Recognition of an ABC transporter ATPase by a minibinder

The site in this study posed a problem of mixed chemistry. Its leucine, isoleucine and aromatic side chains lay among arginines, acidic residues and exposed loop backbone, so a partner had to cover nonpolar surface while accommodating polar groups that would otherwise be solvated by water. The target was the ATPase component of an ABC-type antimicrobial peptide transport system from Corynebacterium, and the binder was a 94-residue minibinder.

Target sequence: MTGGIKLVGAGKFVGEKKRRRNLWQGVDLTVEPGEVVALTGPSGCGKSTLLNCVGLLERLDAGRLTLLGEDVTDLPEGKRLKLRRKQIGYLFQDFALIDNESVFNNVALALPKGTKGRHGRVREVLDAVGVGELITDTVVQLSGGERQRVAIARLLARQPGIVLADEPTASLDRNNSAVVFEHLHALARGGSAVLVVSHDPWAMNQCDRIEELMNK

Starting binder sequence: MTVEELRELFEEAADEYFPDAPREFVFELIRDGGRYTIRAYDAETGEFLNSRSFRLTAREFELMRRRYPRLSDRELLRRLIQNIIFIALMYEPD

Predicted complex (target, then binder):
């Protein structure tokens, strides 16, 4: 496991060419492998946009981004896609599951092509999050807590070096929220660098440290 | 729902998710009976990036209506499409 997340002097604009303003600028952030770091800040300050930049779904307008020891700031889209598929795991408050597909199909997406014993592997990660018996169920029928556990299983199946969580417990009760953080910390202990966006003080206190995003 | 309406829903979903950079990707929708395939391309180069297919049967759509009773059929489809777009950007082709 090599490197984590590093932003140096990162900036992002919003608006059109003549009316551009900084969403944020001069942002420095480091998340080491093994850490669970909360990112907080005022509503609308661009925390989700920062996650998308780190997740290679959006591009920085200024500064540098290093992931897993590699400067990825200017990677062409084909290489960005390969990194997302291999090394980046995302966990949303809205889960990003396909409601009308089985639990199996939703988790199996994260397995590399050609993985042998795919059903057994999916069952193994679902058992690890306590919902193995749901493997044939359709996701739309699940409770919010069950859907979040399926999303975590998909994350475990990927085994990414970078984990990005955007308000991962916003729709959950305290018990289900605690399960999410148990698994985020387990991923960190396995070598992942974990970055969590949250406004919930309880969720932030589950992280190893808190970083604040401020418009400069 | 027509192909044009579905394309509109894809654009709405992408704009909401990527408000600052939705122009990096172009999506194509292919419909074959009850099966829908989304293809994603790099907007500048035209390079094929990914495809994802899904089925939507009457039974599955009824389950979505029960789960989200305050959403219109259009909103239910938009929700599904948004999640498929994300999956197409983050996971291997099907």
């Amino acid at each position: 496991m090599t490197g984590g997340i590093k932003l140096v002097g990162a900036g992002k604009f919003v608006g059109e060419k003549k009316r551009r303003r900084n969403l944020w600028q001069g942002v420095d952030l480091t998340v080491e492998p093994g850490e669970v770091v909360a990112l907080t800040g005022p509503s609308g300050c661009g925390k989700s946009t920062l996650l998308n930049c780190v997740g290679l779904l959006e591009r920085l307008d200024a500064g540098r981004l290093t992931l897993l020891g590699e400067d990825v700031t200017d990677l062409p889209e084909g290489k960005r896609l390969k990194l997302r598929r291999k090394q980046i795991g995302y966990l949303f408050q809205d889960f990003a599951l396909i409601d009308n597909e089985s639990v199996f199909n939703n988790v199996a997406l994260a397995l590399p092509k050609g993985t042998k014993g795919r059903h057994g592997r999916v069952r193994e990660v679902l058992d690890a999050v306590g919902v193995g018996e749901l493997i044939t169920d359709t996701v739309v029928q699940l409770s919010g807590g069950e859907r979040q556990r399926v999303a975590i299983a998909r994350l475990l199946a990927r085994q990414p070096g970078i984990v990005l969580a955007d308000e991962p417990t916003a729709s959950l009760d305290r018990n289900n929220s605690a399960v999410v953080f148990e698994h985020l910390h387990a991923l960190a202990r396995g070598g992942s660098a974990v970055l969590v966006v949250s406004h919930d003080p309880w969720a932030m206190n589950q992280c190893d440290r808190i970083e604040e995003l401020m418009n400069k | 729902m027509t192909v044009e309406e579905l394309r509109e829903l894809f654009e709405e979903a992408a704009d909401e998710y990527f408000p600052d950079a939705p122009r990096e990707f172009v999506f194509e929708l292919i419909r074959d009976g009850g099966r829908y395939t989304i293809r994603a391309y790099d907007a500048e180069t035209g390079e094929f990036l990914n495809s994802r297919s899904f089925r939507l049967t009457a039974r599955e759509f009824e389950l979505m209506r029960r789960r989200y009773p305050r959403l219109s059929d259009r909103e239910l489809l938009r929700r599904l499409i948004q999640n498929i777009i994300f999956i197409a950007l983050m996971y291997e082709p099907d």

All structures, and all gains, losses and ties in binding, were computed rather than measured. Each design was made by mutating the best binder so far, called the incumbent, and was compared with it.

Design 1. The prediction for Y91D was a loss of binding. In the loop after the binder's third helix, Y91 had lain against target L109, A110, R154 and R158, with a hydrogen bond to R154 and another from its backbone to R85. Aspartate retained only L109 and a contact with R158, now a salt bridge. The ion pair apparently could not replace the surface covered by the ring, and the starting binder remained the incumbent.

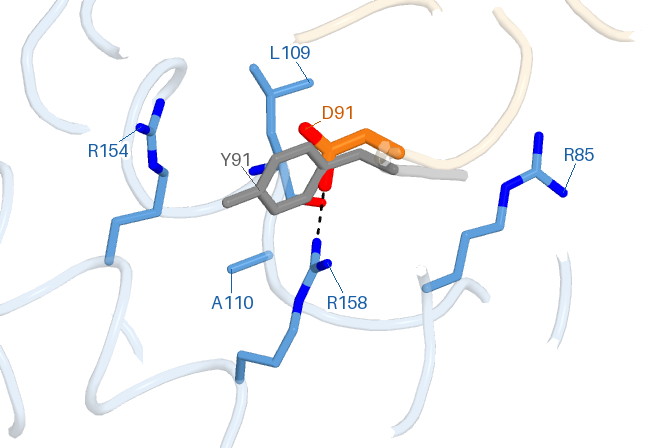
Y91D beside target R85, L109, A110, R154 and R158, with the old side chain in gray, the new one in orange and target residues in blue. Only one of the repeated predictions is pictured each time, with dashes for its possible hydrogen bonds; only those that persist from model to model count as bonds in the text.

Design 2. Introduced into the incumbent, E60R + Y91A loosened predicted binding. Binder R60, in the second helix, stayed against target N100 and added a hydrogen bond to its backbone. Binder A91 kept the backbone bond to target R85 and touched L109, but no longer reached A110, R154 or R158. Loss of the ring was the likely cause, as in design 1, although the two mutations were not separated. The pair was discarded.

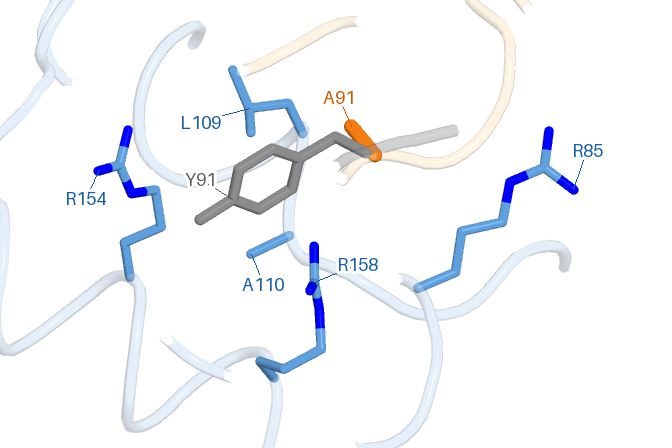
Y91A with target R85, L109, A110, R154 and R158.

Design 3. In silico, the affinity of the N83A variant improved over that of the incumbent. In the binder's third helix, N83 had rested against target A96 and L97 and hydrogen-bonded to the L97 backbone. Alanine gave up the bond but kept both neighbors, while binder E24 gained contact with target R59. A methyl group may have suited this nonpolar stretch better than an amide, which is costly to strip of water. N83A was carried forward.

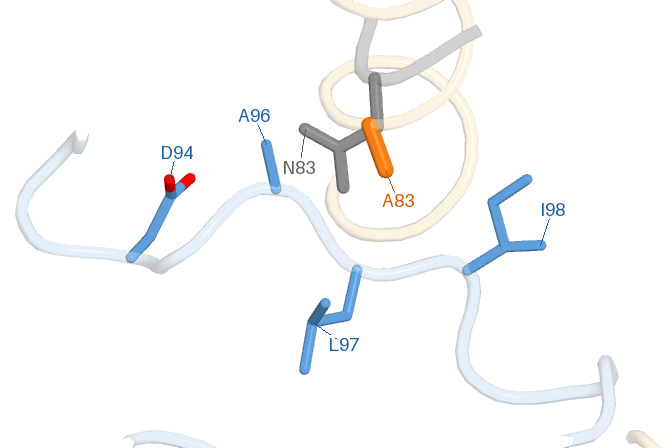
N83A with target D94, A96, L97 and I98.

Design 4. Given I84M + Y91F, predicted binding rose. Binder I84, in the third helix, had no stable target contact in the incumbent, whereas the more flexible methionine reached target I98. Binder F91 lost the hydrogen bond to target R154 but preserved the other contacts of tyrosine. The hydroxyl therefore seemed dispensable so long as the ring remained. Both mutations were kept, and neither could be credited alone.

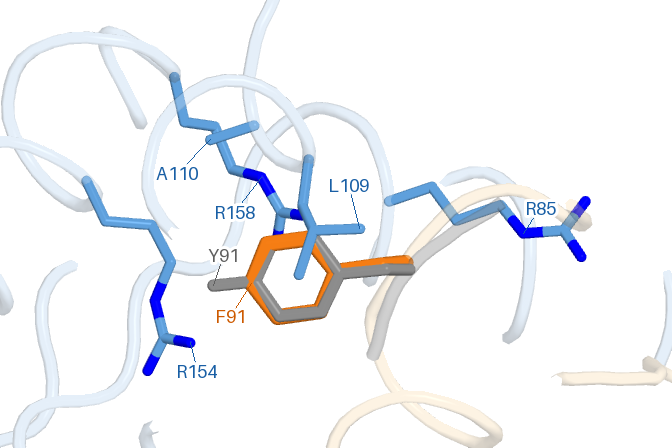
Y91F with target R85, L109, A110, R154 and R158.

Design 5. For Y17Q + R55Y, the model indicated impaired binding. Glutamine at position 17, in the binder's first helix, kept a backbone hydrogen bond to target N52 but lost the tyrosine's contact with target F92. Position 55, in the third strand, bonded to target N100 through its backbone both before and after. The lost aromatic contact was a plausible but unisolated cause, and the incumbent stood.

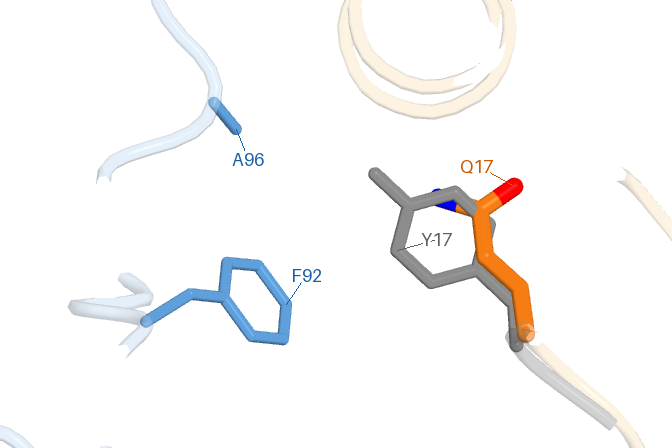
Y17Q with target F92 and A96.

Design 6. L80Y + Q82H was predicted to bind better. Both positions lay in the binder's third helix. L80 had only grazed target I98, D99 and N100, whereas tyrosine settled against I98 and N100 and hydrogen-bonded to the latter. Binder Q82 had lacked a lasting contact, and histidine formed a hydrogen bond with target D94. Rings bearing polar groups seemed well matched to this mixed loop, even though binder M90 lost contact with target L57 and binder P93 with target R85. The pair entered the incumbent.

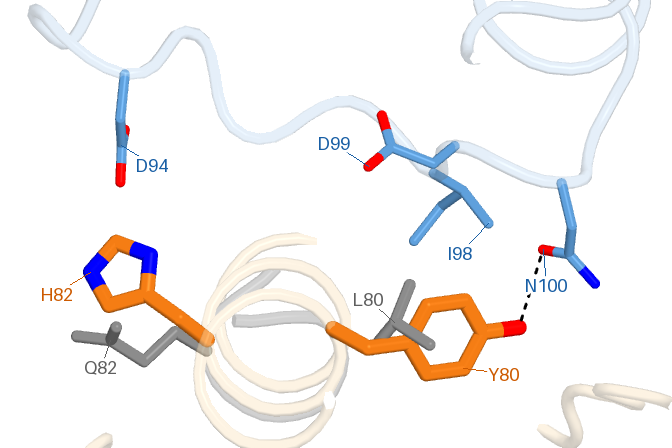
L80Y + Q82H with target D94, I98, D99 and N100.

Design 7. The prediction for L56S + E60Q was a loss of binding. Binder L56, in the loop before the second helix, had leaned on target N100, and the smaller serine did not hold that contact. Binder Q60 still touched N100 but lacked the hydrogen bond made by glutamate. A new bond from binder R67 to the backbone of target V140 apparently did not make up for the looser hold on N100, and neither mutation was kept.

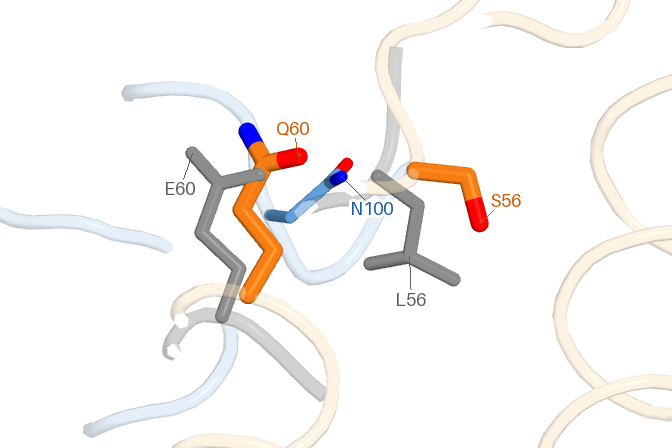
L56S + E60Q with target N100.

Design 8. Built into the incumbent, E24G + F54Y tightened predicted binding. Binder loop residue E24 had touched target E58 and held R59 by a salt bridge and a hydrogen bond to its backbone; glycine merely brushed target L57. In the third strand, binder Y54 kept the phenylalanine's contact with target I98 and added E101. Elsewhere, binder P22 met target L57, binder Y68 met R147 and binder H82 met F92, while binder Y17 and F18 lost contacts. Glycine may have let the loop settle differently, but its share of the gain could not be distinguished from that of tyrosine. Both were carried forward.

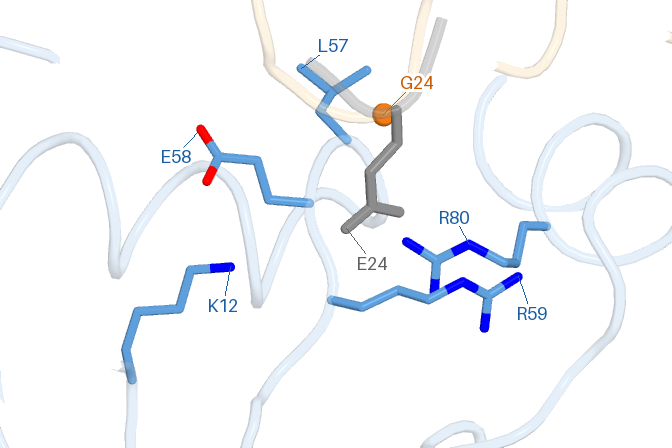
E24G with target K12, L57, E58, R59 and R80.

Design 9. In silico, the affinity of the F25Y + M90F variant was on par with that of the incumbent. In the binder's first strand, Y25 stayed against target L57 and E77 and added hydrogen bonds to E77, R84 and the L56 backbone. At the end of the third helix, binder F90 reproduced the methionine's contacts with target L57, R84, I88 and Y90 and its backbone bond to R158. The added bonds brought no evident benefit, and the incumbent stayed.

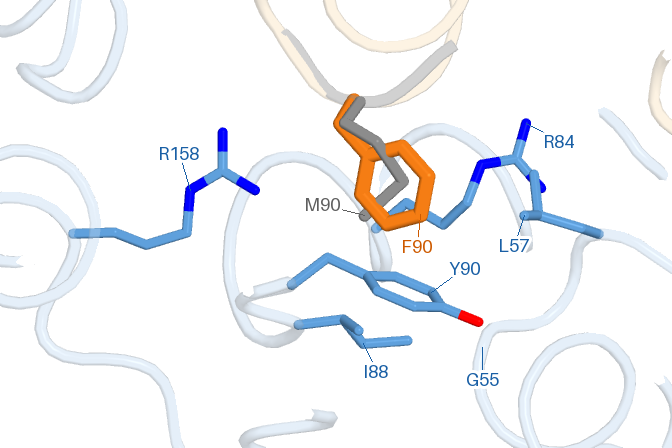
M90F with target L57, R84, I88, Y90 and R158.

Design 10. Given M90F alone, predicted binding stayed about level. The ring again met the same target residues as methionine, and the backbone bond to target R158 survived. This patch seemed to accept either large hydrophobic side chain, and M90 was retained.

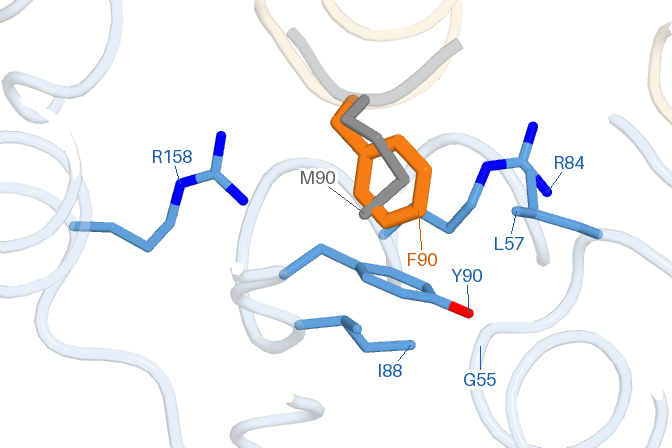
M90F with target G55, L57, R84, I88, Y90 and R158.

Design 11. For F25Y alone, the model indicated essentially unaltered binding. The ring kept target L57 and E77, and tyrosine hydrogen-bonded to target E77 and R84, while binder P93 lost contact with target R85. Bonds to charged groups often do little more than replace bonds to water, which could explain the tie. With design 10, this argued against opposing effects having canceled in design 9. F25 was retained.

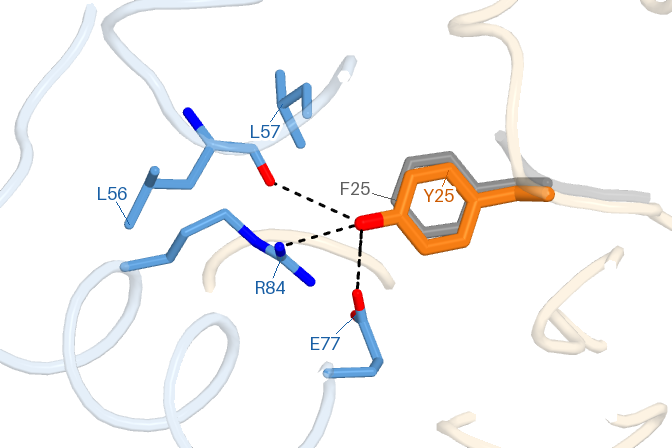
F25Y with target L56, L57, E77 and R84.

Design 12. Y54L + A83I was predicted to bind far worse. Binder L54 lost the tyrosine's contacts with target I98 and E101. Binder I83 touched target A96, L97 and I98, just as alanine had, but its branched bulk may have shifted the helix. Consistent with a shift, binder P22, M64 and Y68 lost target contacts while L63, R79 and M84 gained them. Either mutation could have driven the large decline, and both were discarded.

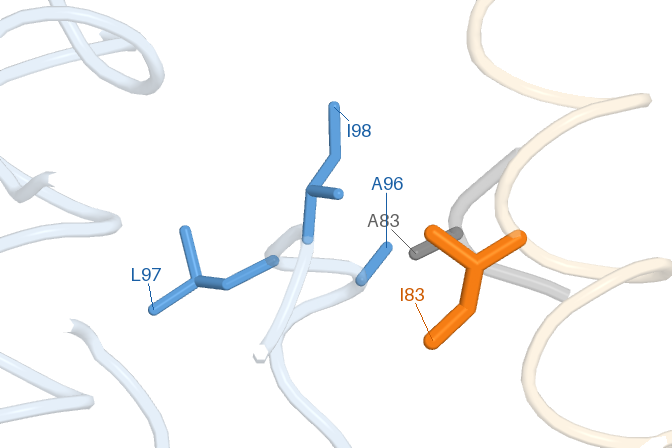
A83I with target A96, L97 and I98.

Design 13. The prediction for F25V + D42E was a loss of binding. Binder V25 still touched target E77 but no longer reached L57, which binder P22 also released. In the second strand, binder E42 remained close to target E77, leaving the aspartate's like-charge pairing unresolved. Several other contacts came and went, so poorer coverage of L57 was only a likely explanation. The incumbent stood.

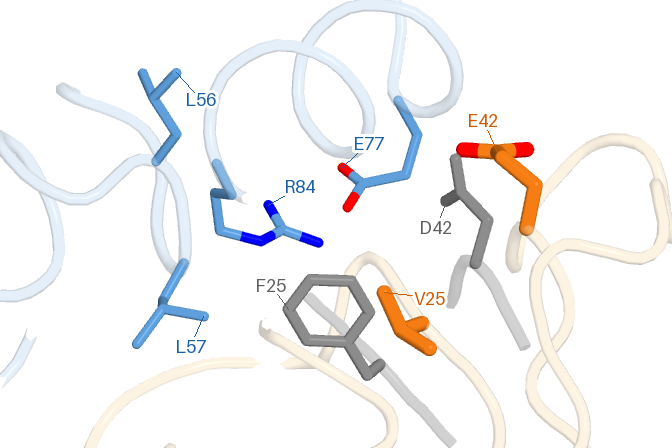
F25V + D42E with target L56, L57, E77 and R84.

Design 14. Introduced into the incumbent, I30E roughly preserved predicted binding. Neither isoleucine nor glutamate at this position in the binder's first strand made a lasting target contact, which presumably explained why so large a chemical change passed with little effect. It was not adopted.

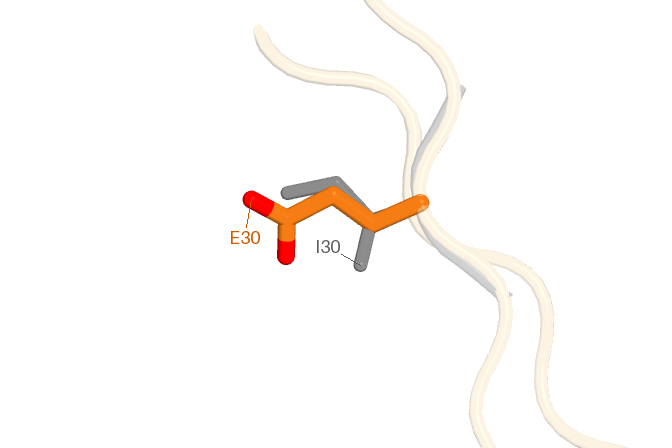
I30E, with no target residue near enough to be drawn.

Design 15. In silico, the affinity of the R55A variant was comparable to that of the incumbent. Binder position 55 held target N100 through its backbone, as alanine did equally well. The arginine side chain thus seemed to contribute little, although the tie left it in place.

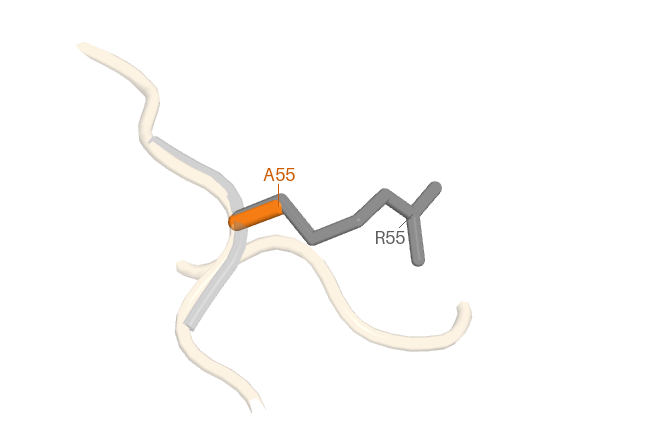
R55A, with no target residue near enough to be drawn.

Design 16. Given E60D + F86I, predicted binding stayed about level. Binder D60 preserved the contact and hydrogen bond with target N100. In the third helix, binder I86 kept target F92 and A96 but lost Y90 and R154; binder L56 and M64 also lost contacts. The contacts did not explain why these losses were tolerated. The incumbent was unchanged.

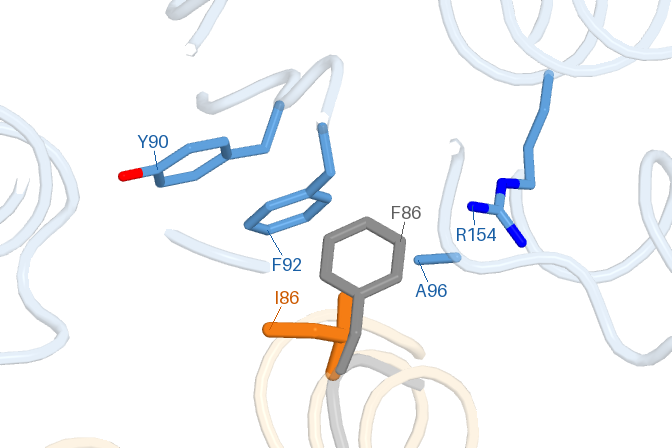
F86I with target Y90, F92, A96 and R154.

Design 17. For P22A, the model indicated severely impaired binding. Binder loop residue P22 had rested against target L57, and alanine made no stable contact. Binder F18 reached L57 instead, while binder D42 lost target E77 and binder A83 lost I98. Because proline restricts the backbone, its removal may have disturbed the loop and the binder's seating as well as a nonpolar contact. P22 was retained.

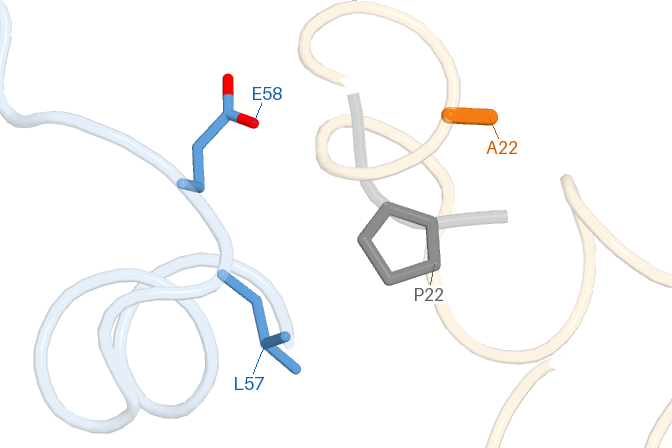
P22A with target L57 and E58.

The best binder overall was design 8, which carried E24G + F54Y + L80Y + Q82H + N83A + I84M + Y91F. It was predicted to bind far better than the starting binder, with a confidently modeled interface.

Final binder sequence: MTVEELRELFEEAADEYFPDAPRGFVFELIRDGGRYTIRAYDAETGEFLNSRSYRLTAREFELMRRRYPRLSDRELLRRYIHAMIFIALMFEPD

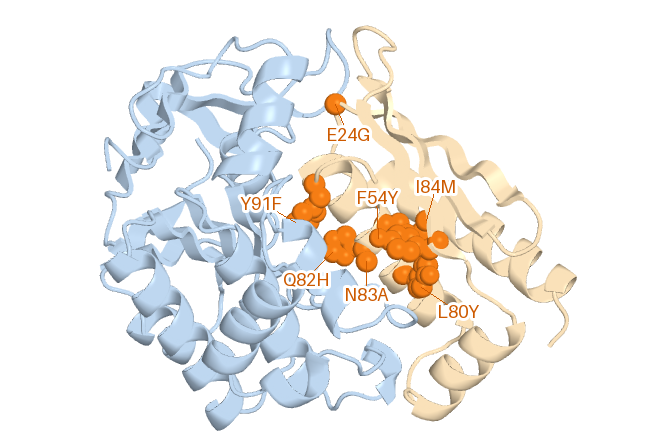
The final complex, with the target in pale blue, the binder in pale orange and side chains that differ from the start as orange spheres.

The predictions favored an interface built around the binder's third helix and the loop after it. They called for an aromatic ring at binder position 91 against target L109, A110, R154 and R158, a small alanine at 83 against target A96, L97 and I98, and methionine or phenylalanine at 90 against target L57, I88 and Y90. Binder F86 and I87 extended this nonpolar face. Along the target loop from D94 to E101, the favored designs placed rings with polar groups, namely binder Y54, Y80 and H82, although each arrived with another mutation. Binder L56, an acidic residue at 60 and the backbone of 55 held target N100, while binder P22 and an aromatic ring at 25 covered target L57.

The clearest changes to avoid were replacing binder P22 with alanine and the ring at 91 with aspartate. On the evidence of paired mutations, the predictions also disfavored branched bulk at 83 and smaller side chains at 25, 54, 56 and 91. Added hydrogen bonds and salt bridges did not reliably improve predicted affinity, and this target appeared to favor them most where close nonpolar contact was preserved.